# Side-chain swaps in a nanobody designed against 6-carboxy-5,6,7,8-tetrahydropterin synthase

## The starting design

The starting design was a 118-residue nanobody, set mainly against loops of 6-carboxy-5,6,7,8-tetrahydropterin synthase from Phycisphaerae. All structures and outcomes here are a model's predictions, plausible but not verified by experiment.

Target sequence: MDGPLSYTRNMFELEVSHRFSAAHAVTVGGVREELHGHDWRVTVTVRGPRLDEEDLLVDFHVVETSLKDVVAPFSGRTINGVPPFDRLHPTAERIAEHVATRLDPTIPEGCEIASVAVEEAPGCIARWLPAPK

Starting binder sequence: EVQLQESGGGLVQAGGSLRLSCAASGSTFSLNTFGWYRQAPGKQREVVAVILADDIPAYVDSVKGRFTISRDNAKNTVYLQMNSLKPEDTAVYYCNVQSVRDPDYDEWGKGTLVTVSS

Structure prediction before any mutation:
Amino acid sequence: MDGPLSYTRNMFELEVSHRFSAAHAVTVGGVREELHGHDWRVTVTVRGPRLDEEDLLVDFHVVETSLKDVVAPFSGRTINGVPPFDRLHPTAERIAEHVATRLDPTIPEGCEIASVAVEEAPGCIARWLPAPK
Amino acid sequence: EVQLQESGGGLVQAGGSLRLSCAASGSTFSLNTFGWYRQAPGKQREVVAVILADDIPAYVDSVKGRFTISRDNAKNTVYLQMNSLKPEDTAVYYCNVQSVRDPDYDEWGKGTLVTVSS
Repeated sequence: MDGPLSYTRNMFELEVSHRFSAAHAVTVGGVREELHGHDWRVTVTVRGPRLDEEDLLVDFHVVETSLKDVVAPFSGRTINGVPPFDRLHPTAERIAEHVATRLDPTIPEGCEIASVAVEEAPGCIARWLPAPK
Repeated sequence: EVQLQESGGGLVQAGGSLRLSCAASGSTFSLNTFGWYRQAPGKQREVVAVILADDIPAYVDSVKGRFTISRDNAKNTVYLQMNSLKPEDTAVYYCNVQSVRDPDYDEWGKGTLVTVSS
């Protein structure tokens, strides 16, 4: 009922968000849209079953710094000019996938990225999820 | 790597035209993405137009049909032709380059002031 053993089967999650301003142009229905600026919000969820000796899943600052570094090439700029978006359409879905791919090597063993959410505008969110195991 | 110098700004009456130039120095000019951005007093810097490494331009809605971005690889220069200027176009205009080979690399010019009088 109480005590540490009742918690050993739980998963823990840590969520980190970062906002940046950037412009993009996408193609919809074969028609290239105009260049639009957005205030983007990227949220990464990391999960794992175990805490360390200081009762932490991971250090928030490490995840936050990694996330900032991944999106820094977009910040204040046009995403269409930044690889891989010189070849791919910079949709919210593809940006979420890019962030997940770039962050994955920075996540400690025993933890995983549970999701990456990219909000292009209020209420307009694309979410990357890992494949089911 | 690349150094940028803007020119062509000035004072112009509404409805007039200006051509901004951005001279780039360095290797591999044609492999980079260039953009024009502007910052009005008290506002955040905003994108105006970009030209990708394969010469595909894109514009924000507020300037489409009035502004044209182009590049001259022989002169290592990017241009912004601004027609039908409005007082709302008053800003410092900055040239920017983004490297296709190094996504963390960018450079900004020092800016050129455009003032559109009514």

Numbering runs sequentially along each chain and follows no antibody scheme. The binder's V47, V50, A58 and V60 gathered around the target's L35, which also made a backbone-to-backbone hydrogen bond with binder Y59. The neighbouring target E34 formed a salt bridge with binder K64 but lay close to the like charge of binder D61.

A second patch centred on the target's R77, which met the binder's Y37, Q98 and D106. Y37 also hydrogen-bonded to target T78, while binder T33, L52 and P103 rested on target G81, N80 and P73, respectively.

## Trial 1: N to H at position 96

The first swap was N to H at position 96 in CDR3, where the asparagine only grazed the target's R77. The variant was far superior by the score and became the best design so far. Histidine also barely reached R77, while binder Q98 moved from R77 to target V82. The ring may have helped arrange its neighbours, but the contacts do not explain so large a gain.

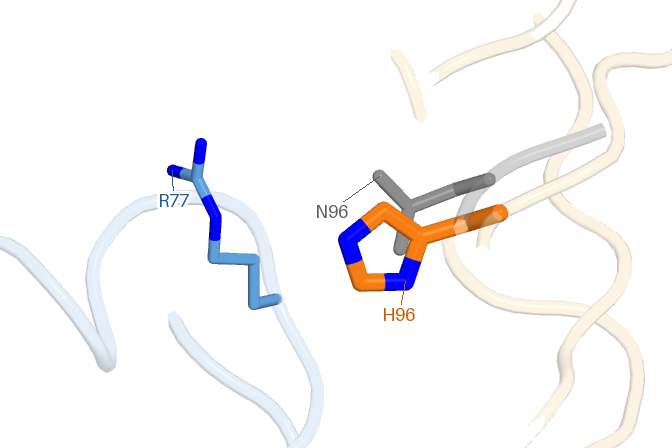
N to H at position 96 beside target R77, with the old side chain gray, the new one orange and the target's residues blue. Each close-up shows one of several predicted models, with close polar atoms joined by dashes; the text follows the consensus of the predictions, so the two can differ.

## Trial 2: V to P at position 50

In CDR2, V50 lay against the target's L35 and T78. Swapping V to P at position 50 made predicted binding far weaker, and the variant was dropped. The model could no longer place the binder reliably. Proline lacks a backbone NH and restricts the chain's shape, so it probably distorted the strand supporting this hydrophobic patch.

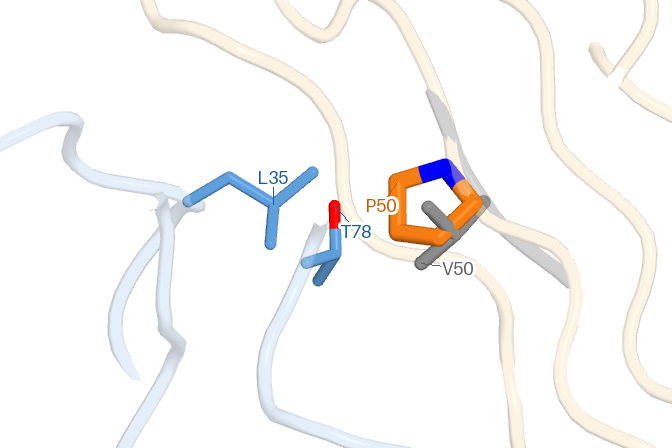
V to P at position 50, overlaid on the earlier pose, with target L35 and T78.

## Trial 3: A to L at position 58, V to P at 100, D to N at 106

This trial combined A to L at position 58 in CDR2 with V to P at position 100 and D to N at position 106 in CDR3. The old residues had touched the target's L35, D86 and R77, respectively, the last through a salt bridge. The set was predicted to be beneficial, and all three swaps were carried forward.

L58 reached the target's A25, R32 and N80 as well as L35, plausibly filling space that alanine had left empty. P100 stayed on D86, N106 replaced the salt bridge with a hydrogen bond, and binder H96 now packed against R77. No single swap can be given the credit.

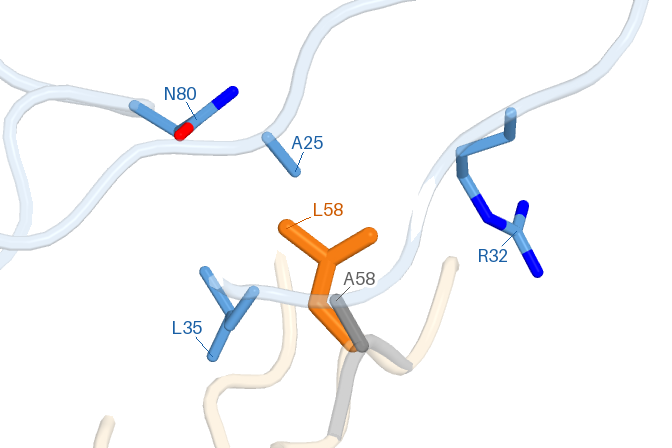
A to L at position 58 among target A25, R32, L35 and N80.

## Trial 4: Q to M at position 98

The binder's Q98, in CDR3, rested on target V82. With Q to M at position 98, the design was inferior by the score and was not kept. Methionine touched both G81 and V82 of the target, but binder P103 lost contact with target P83. The added nonpolar contact may not have repaid a disturbance of the loop or the loss of the polar amide.

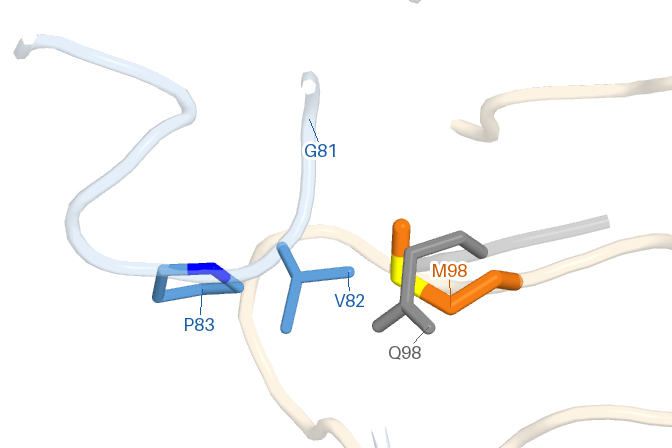
Q to M at position 98 near target G81, V82 and P83.

## Trial 5: H to W at position 96

By now the binder's H96 both packed against and hydrogen-bonded to target R77. The swap of H to W at position 96 was predicted to be strongly deleterious, so histidine stayed. Tryptophan touched the target's R77 and T78 but made no hydrogen bond, and binder P103 left target P73. The site seemed to suit a compact polar ring, which can accept a hydrogen bond from arginine as the bulkier indole cannot.

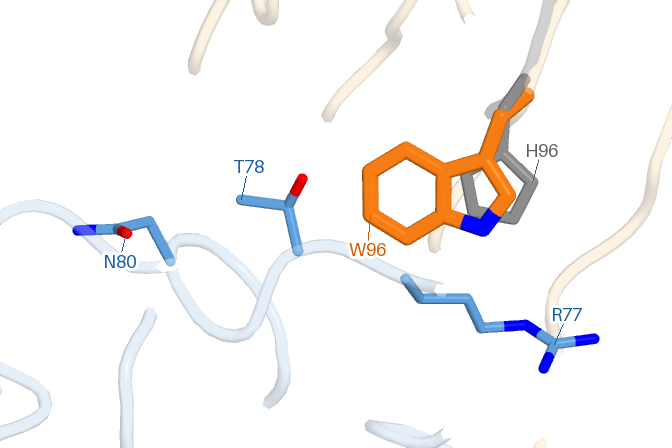
H to W at position 96 with target R77, T78 and N80.

## Trial 6: L to T at position 58, Y to R at 59, P to L at 103, D to F at 104

Two swaps fell in CDR2: L to T at position 58, in the cluster around target L35, and Y to R at position 59, whose backbone bonded to L35. Two fell in CDR3: P to L at position 103, which lay on target P73 and P83, and D to F at position 104, which brushed P73. Predicted binding was much weaker, and none was retained. No dependable pose emerged, perhaps because both sides of the interface were disturbed at once.

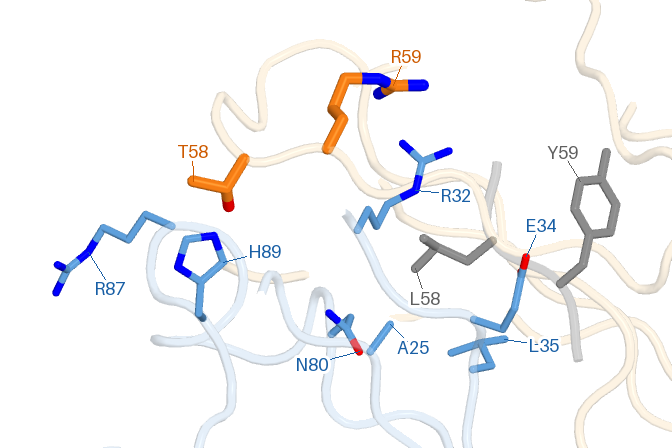
L to T at position 58 and Y to R at position 59, overlaid on the earlier pose, near target R32, E34, L35 and N80.

## Trial 7: Y to F at position 59

Binder Y59 held target L35 through its backbone. Y to F at position 59 was predicted to be neutral, and tyrosine remained. Phenylalanine made the same backbone hydrogen bond, which suggests that the hydroxyl contributed little.

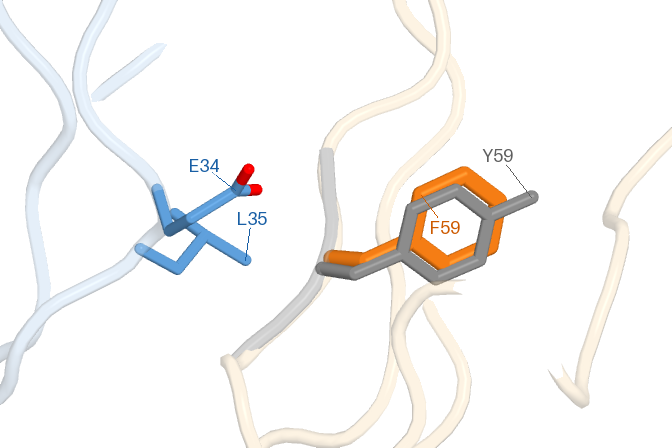
Y to F at position 59 beside target E34 and L35.

## Trial 8: T to N at position 33, I to E at 56, P to T at 57, Y to L at 105

The swaps were T to N at position 33 in CDR1, I to E at position 56 and P to T at position 57 in CDR2, and Y to L at position 105 in CDR3. T33 had only skimmed the target's N80 and G81, I56 had leaned on its R32, and the other two had no lasting contact. The variant was superior by the score and became the best design so far.

N33 packed against target G81 and hydrogen-bonded to its backbone, while E56 formed a salt bridge with R32. T57 and L105 remained out of contact. Binder P100 picked up target P83, and binder P103 released P73 and P83. The new polar pairings are a likely source of the gain, though neither was tested alone.

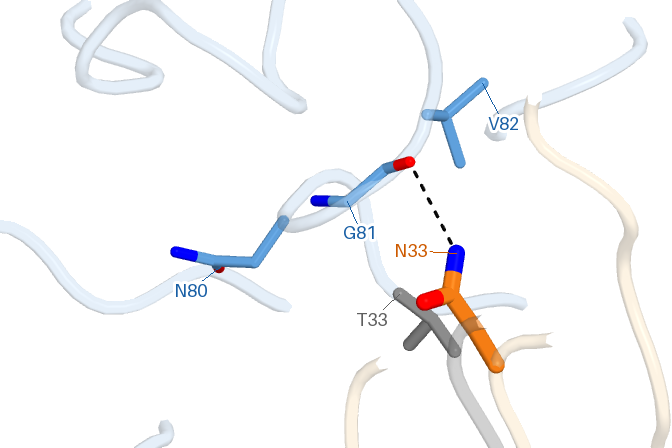
T to N at position 33 with target N80, G81 and V82.

## Trial 9: D to G at position 55

D55, in CDR2, made no steady contact with the target. D to G at position 55 left predicted binding about the same and was not adopted. Glycine made no contact either, consistent with a position outside the interface.

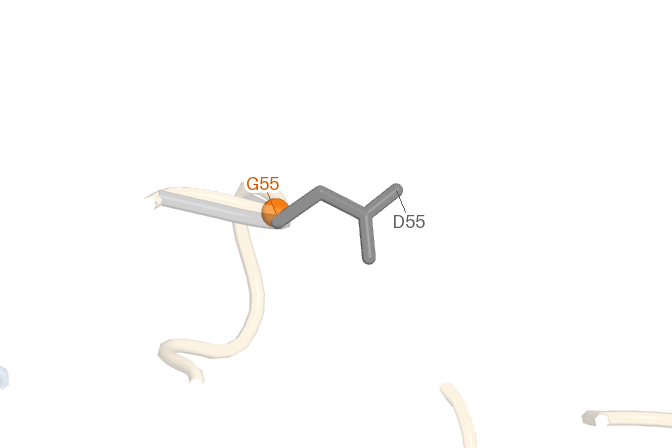
D to G at position 55, with no target residue near enough to draw.

## Trial 10: A to V at position 53

The next swap, A to V at position 53, altered another CDR2 residue that stood clear of the target. The two designs were comparable by the score, and alanine stayed. Valine also found no partner, so its extra bulk apparently had nothing to fill.

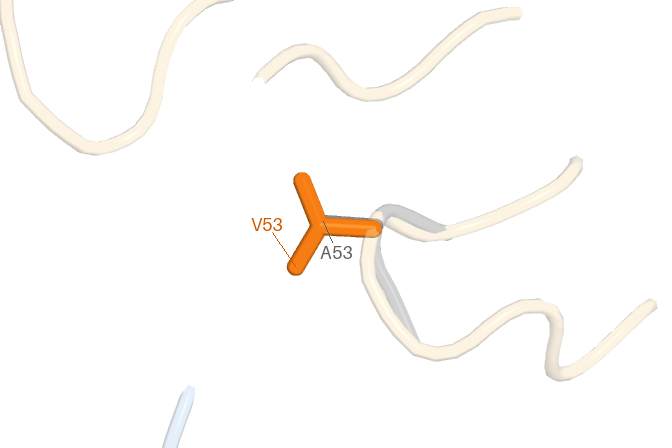
A to V at position 53, with no target residue within drawing range.

## Trial 11: P to V at position 100

P to V at position 100 restored the starting residue where proline had been resting on target P83. Predicted binding was stronger, and this became the best design so far.

Valine kept the P83 contact, and the differences appeared around it. Binder Q98 left target V82 and hydrogen-bonded to the backbone of P73, binder P103 regained P73, and binder L52 reached target G81. Removing proline's constraint may have let CDR3 settle more favourably. The proline had probably been a passenger in trial 3.

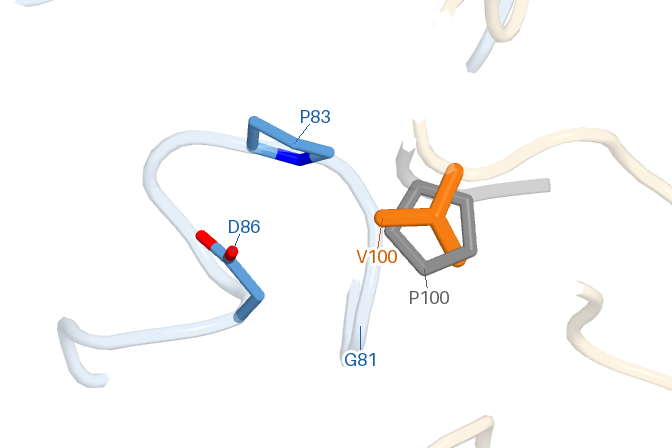
P to V at position 100 near target G81, P83 and D86.

## Trial 12: L to F at position 58, Y to A at 59, Q to K at 98, P to I at 103

L to F at position 58 and Y to A at position 59 changed two residues holding target L35. They came with Q to K at position 98 and P to I at position 103, where glutamine had bonded to the target's P73 backbone and proline had covered P73 and V82. The combination was far inferior by the score and was discarded. Its placement was too uncertain to assign contacts. Crowding at position 58 or a new positive charge near target R77 could have contributed.

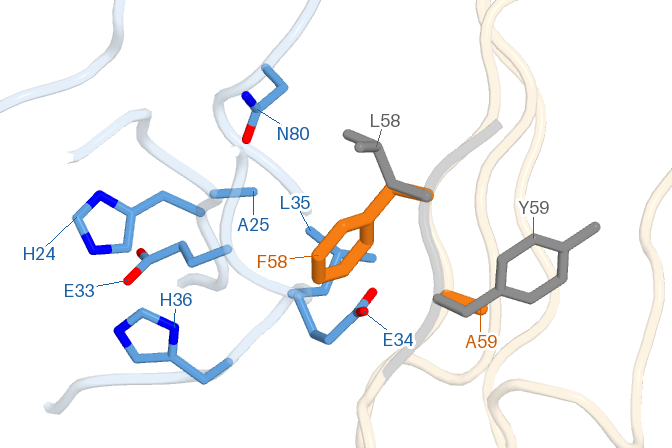
L to F at position 58 and Y to A at position 59, overlaid on the earlier pose, near target A25, E34, L35 and N80.

## Trial 13: L to I at position 52, L to S at 58, P to N at 103, D to Y at 104

This trial made L to I at position 52, against target N80 and G81, and L to S at position 58, against A25, R32, L35 and N80. It added P to N at position 103, on target P73 and V82, and D to Y at position 104, at the fringe of D69, A72 and P73. Together they were predicted to be highly deleterious and were set aside. The model settled on no trustworthy complex, possibly because small polar residues had replaced two nonpolar contacts.

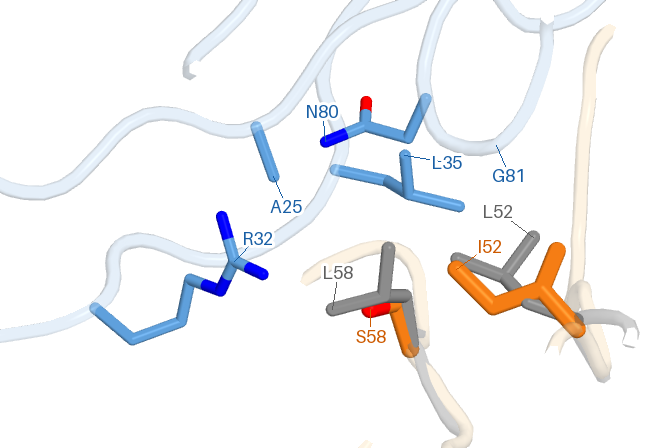
L to S at position 58 and L to I at position 52, overlaid on the earlier pose, with target A25, R32, L35, N80 and G81.

## Trial 14: P to L at position 103

Here P to L at position 103 was tested alone, at the binder's contact with target P73 and V82. Predicted binding was weaker, so proline stayed. Leucine touched the same residues, but binder Q98 lost its hydrogen bond to P73 and binder N106 no longer packed against target R77. Proline's rigidity probably helped hold those neighbours in place.

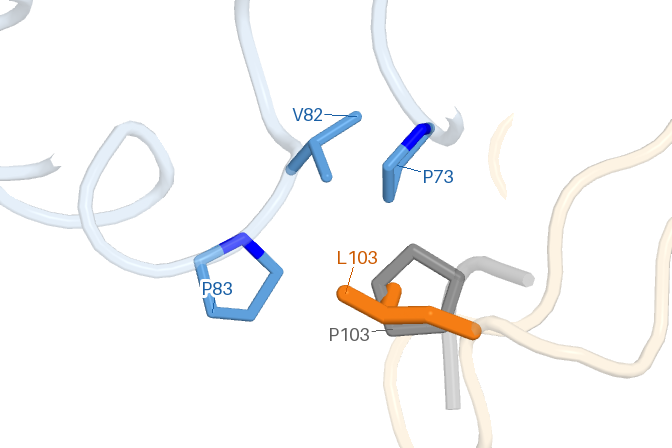
P to L at position 103 with target P73, V82 and P83.

## Trial 15: D to N at position 104

Binder D104 made only glancing contact with the target's D69, A72 and P73. D to N at position 104 was predicted to be neutral and was not carried forward. Asparagine still brushed A72 and P73, so the charge at this edge seemed to matter little.

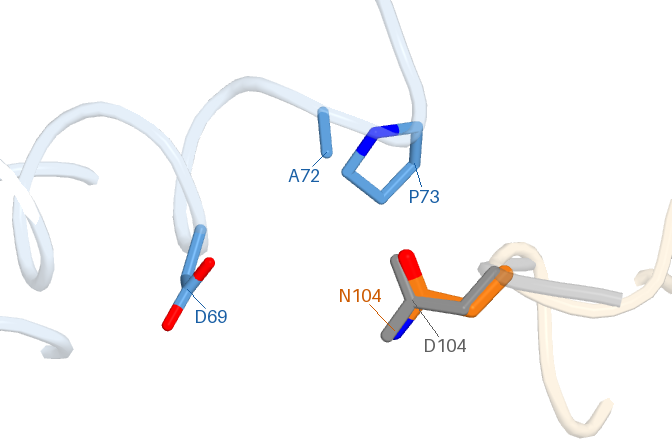
D to N at position 104 near target D69, A72 and P73.

## Trial 16: L to Y at position 58, Q to L at 98, D to E at 104, N to Q at 106

L to Y at position 58, beside target L35, was combined with Q to L at position 98, D to E at position 104 and N to Q at position 106. The old CDR3 residues had, respectively, bonded to the target's P73 backbone, grazed the same helix and bonded to R77. By the score the variant was greatly inferior, and it was rejected.

The binder shifted, leaving all four new residues without stable contacts. Its N33, V47 and V50 also lost their packing on target G81, A23 and L35. Tyrosine may have been too large for the site, although the other swaps could equally be responsible.

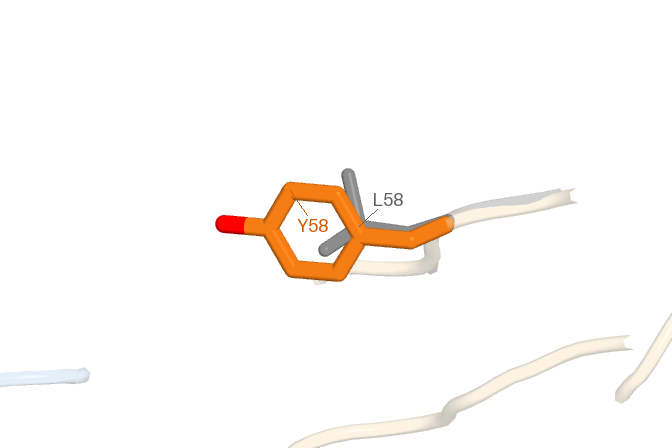
L to Y at position 58, with the old binder overlaid on the new pose and no target residue near enough to draw.

## Trial 17: E to D at position 56, Y to L at 59, D to A at 104, N to Y at 106

The swaps were E to D at position 56, Y to L at position 59, D to A at position 104 and N to Y at position 106. The old residues had supplied the salt bridge to target R32, the backbone bond to L35, a faint helix contact and a hydrogen bond to R77. The set was predicted to be deleterious and was not kept.

D56 and L59 preserved their interactions, and A104 lost touch with the target. Y106 packed against R77, but neither it nor binder H96 hydrogen-bonded to the arginine. Losing those bonds is a plausible cause, though it was not isolated.

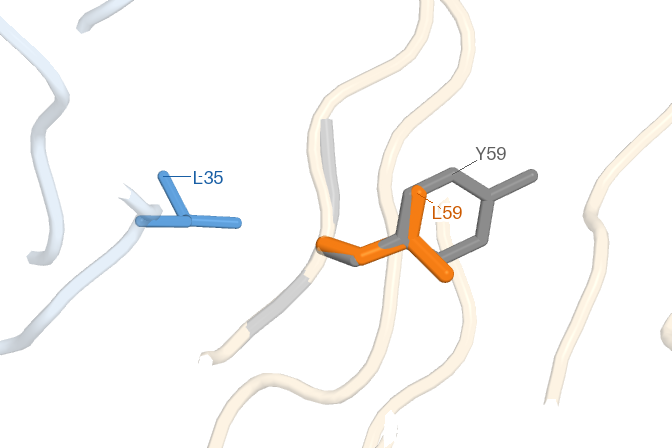
Y to L at position 59 beside target L35.

## The final design

The best design overall came from trial 11. It was far superior to the start by the score, with a confidently predicted interface, and differed in carrying N33, E56, T57, L58, H96, L105 and N106.

Final binder sequence: EVQLQESGGGLVQAGGSLRLSCAASGSTFSLNNFGWYRQAPGKQREVVAVILADDETLYVDSVKGRFTISRDNAKNTVYLQMNSLKPEDTAVYYCHVQSVRDPDLNEWGKGTLVTVSS

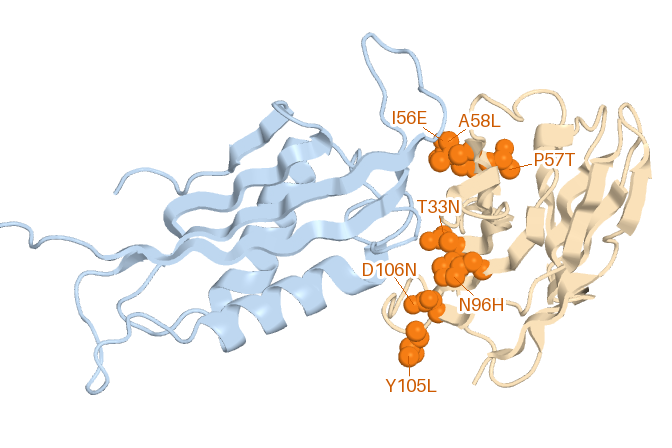
The whole final complex, with the target pale blue, the binder pale orange and the side chains that differ from the start as orange spheres.

## What the target wants from a binder

The predictions favor an aliphatic cluster around the target's L35, made of binder V47, V50, L58 and V60, with the backbone at position 59 completing a hydrogen bond. Every variant that replaced L58, whether with a small polar or an aromatic residue, fared far worse, though always alongside other swaps. Next to this cluster, the predicted interface pairs an acid at binder position 56 with target R32, and binder K64 with target E34.

At the target's R77, the predictions favor compact hydrogen-bonding partners, binder H96 and N106, flanked by the framework aromatics Y37 and W108. Along the target's P73 and its loop from N80 to P83, they favor binder amides at positions 33 and 98 that reach the backbone, with nonpolar packing from L52, V100 and P103.

They argue against proline at binder positions 50 and 100, tryptophan at 96, methionine at 98 and leucine at 103, and against disturbing both main patches together. The single swaps at positions 53, 55, 59 and 104 made little difference. An added contact, as at positions 96 and 98, did not bring stronger predicted binding when neighbouring interactions were lost.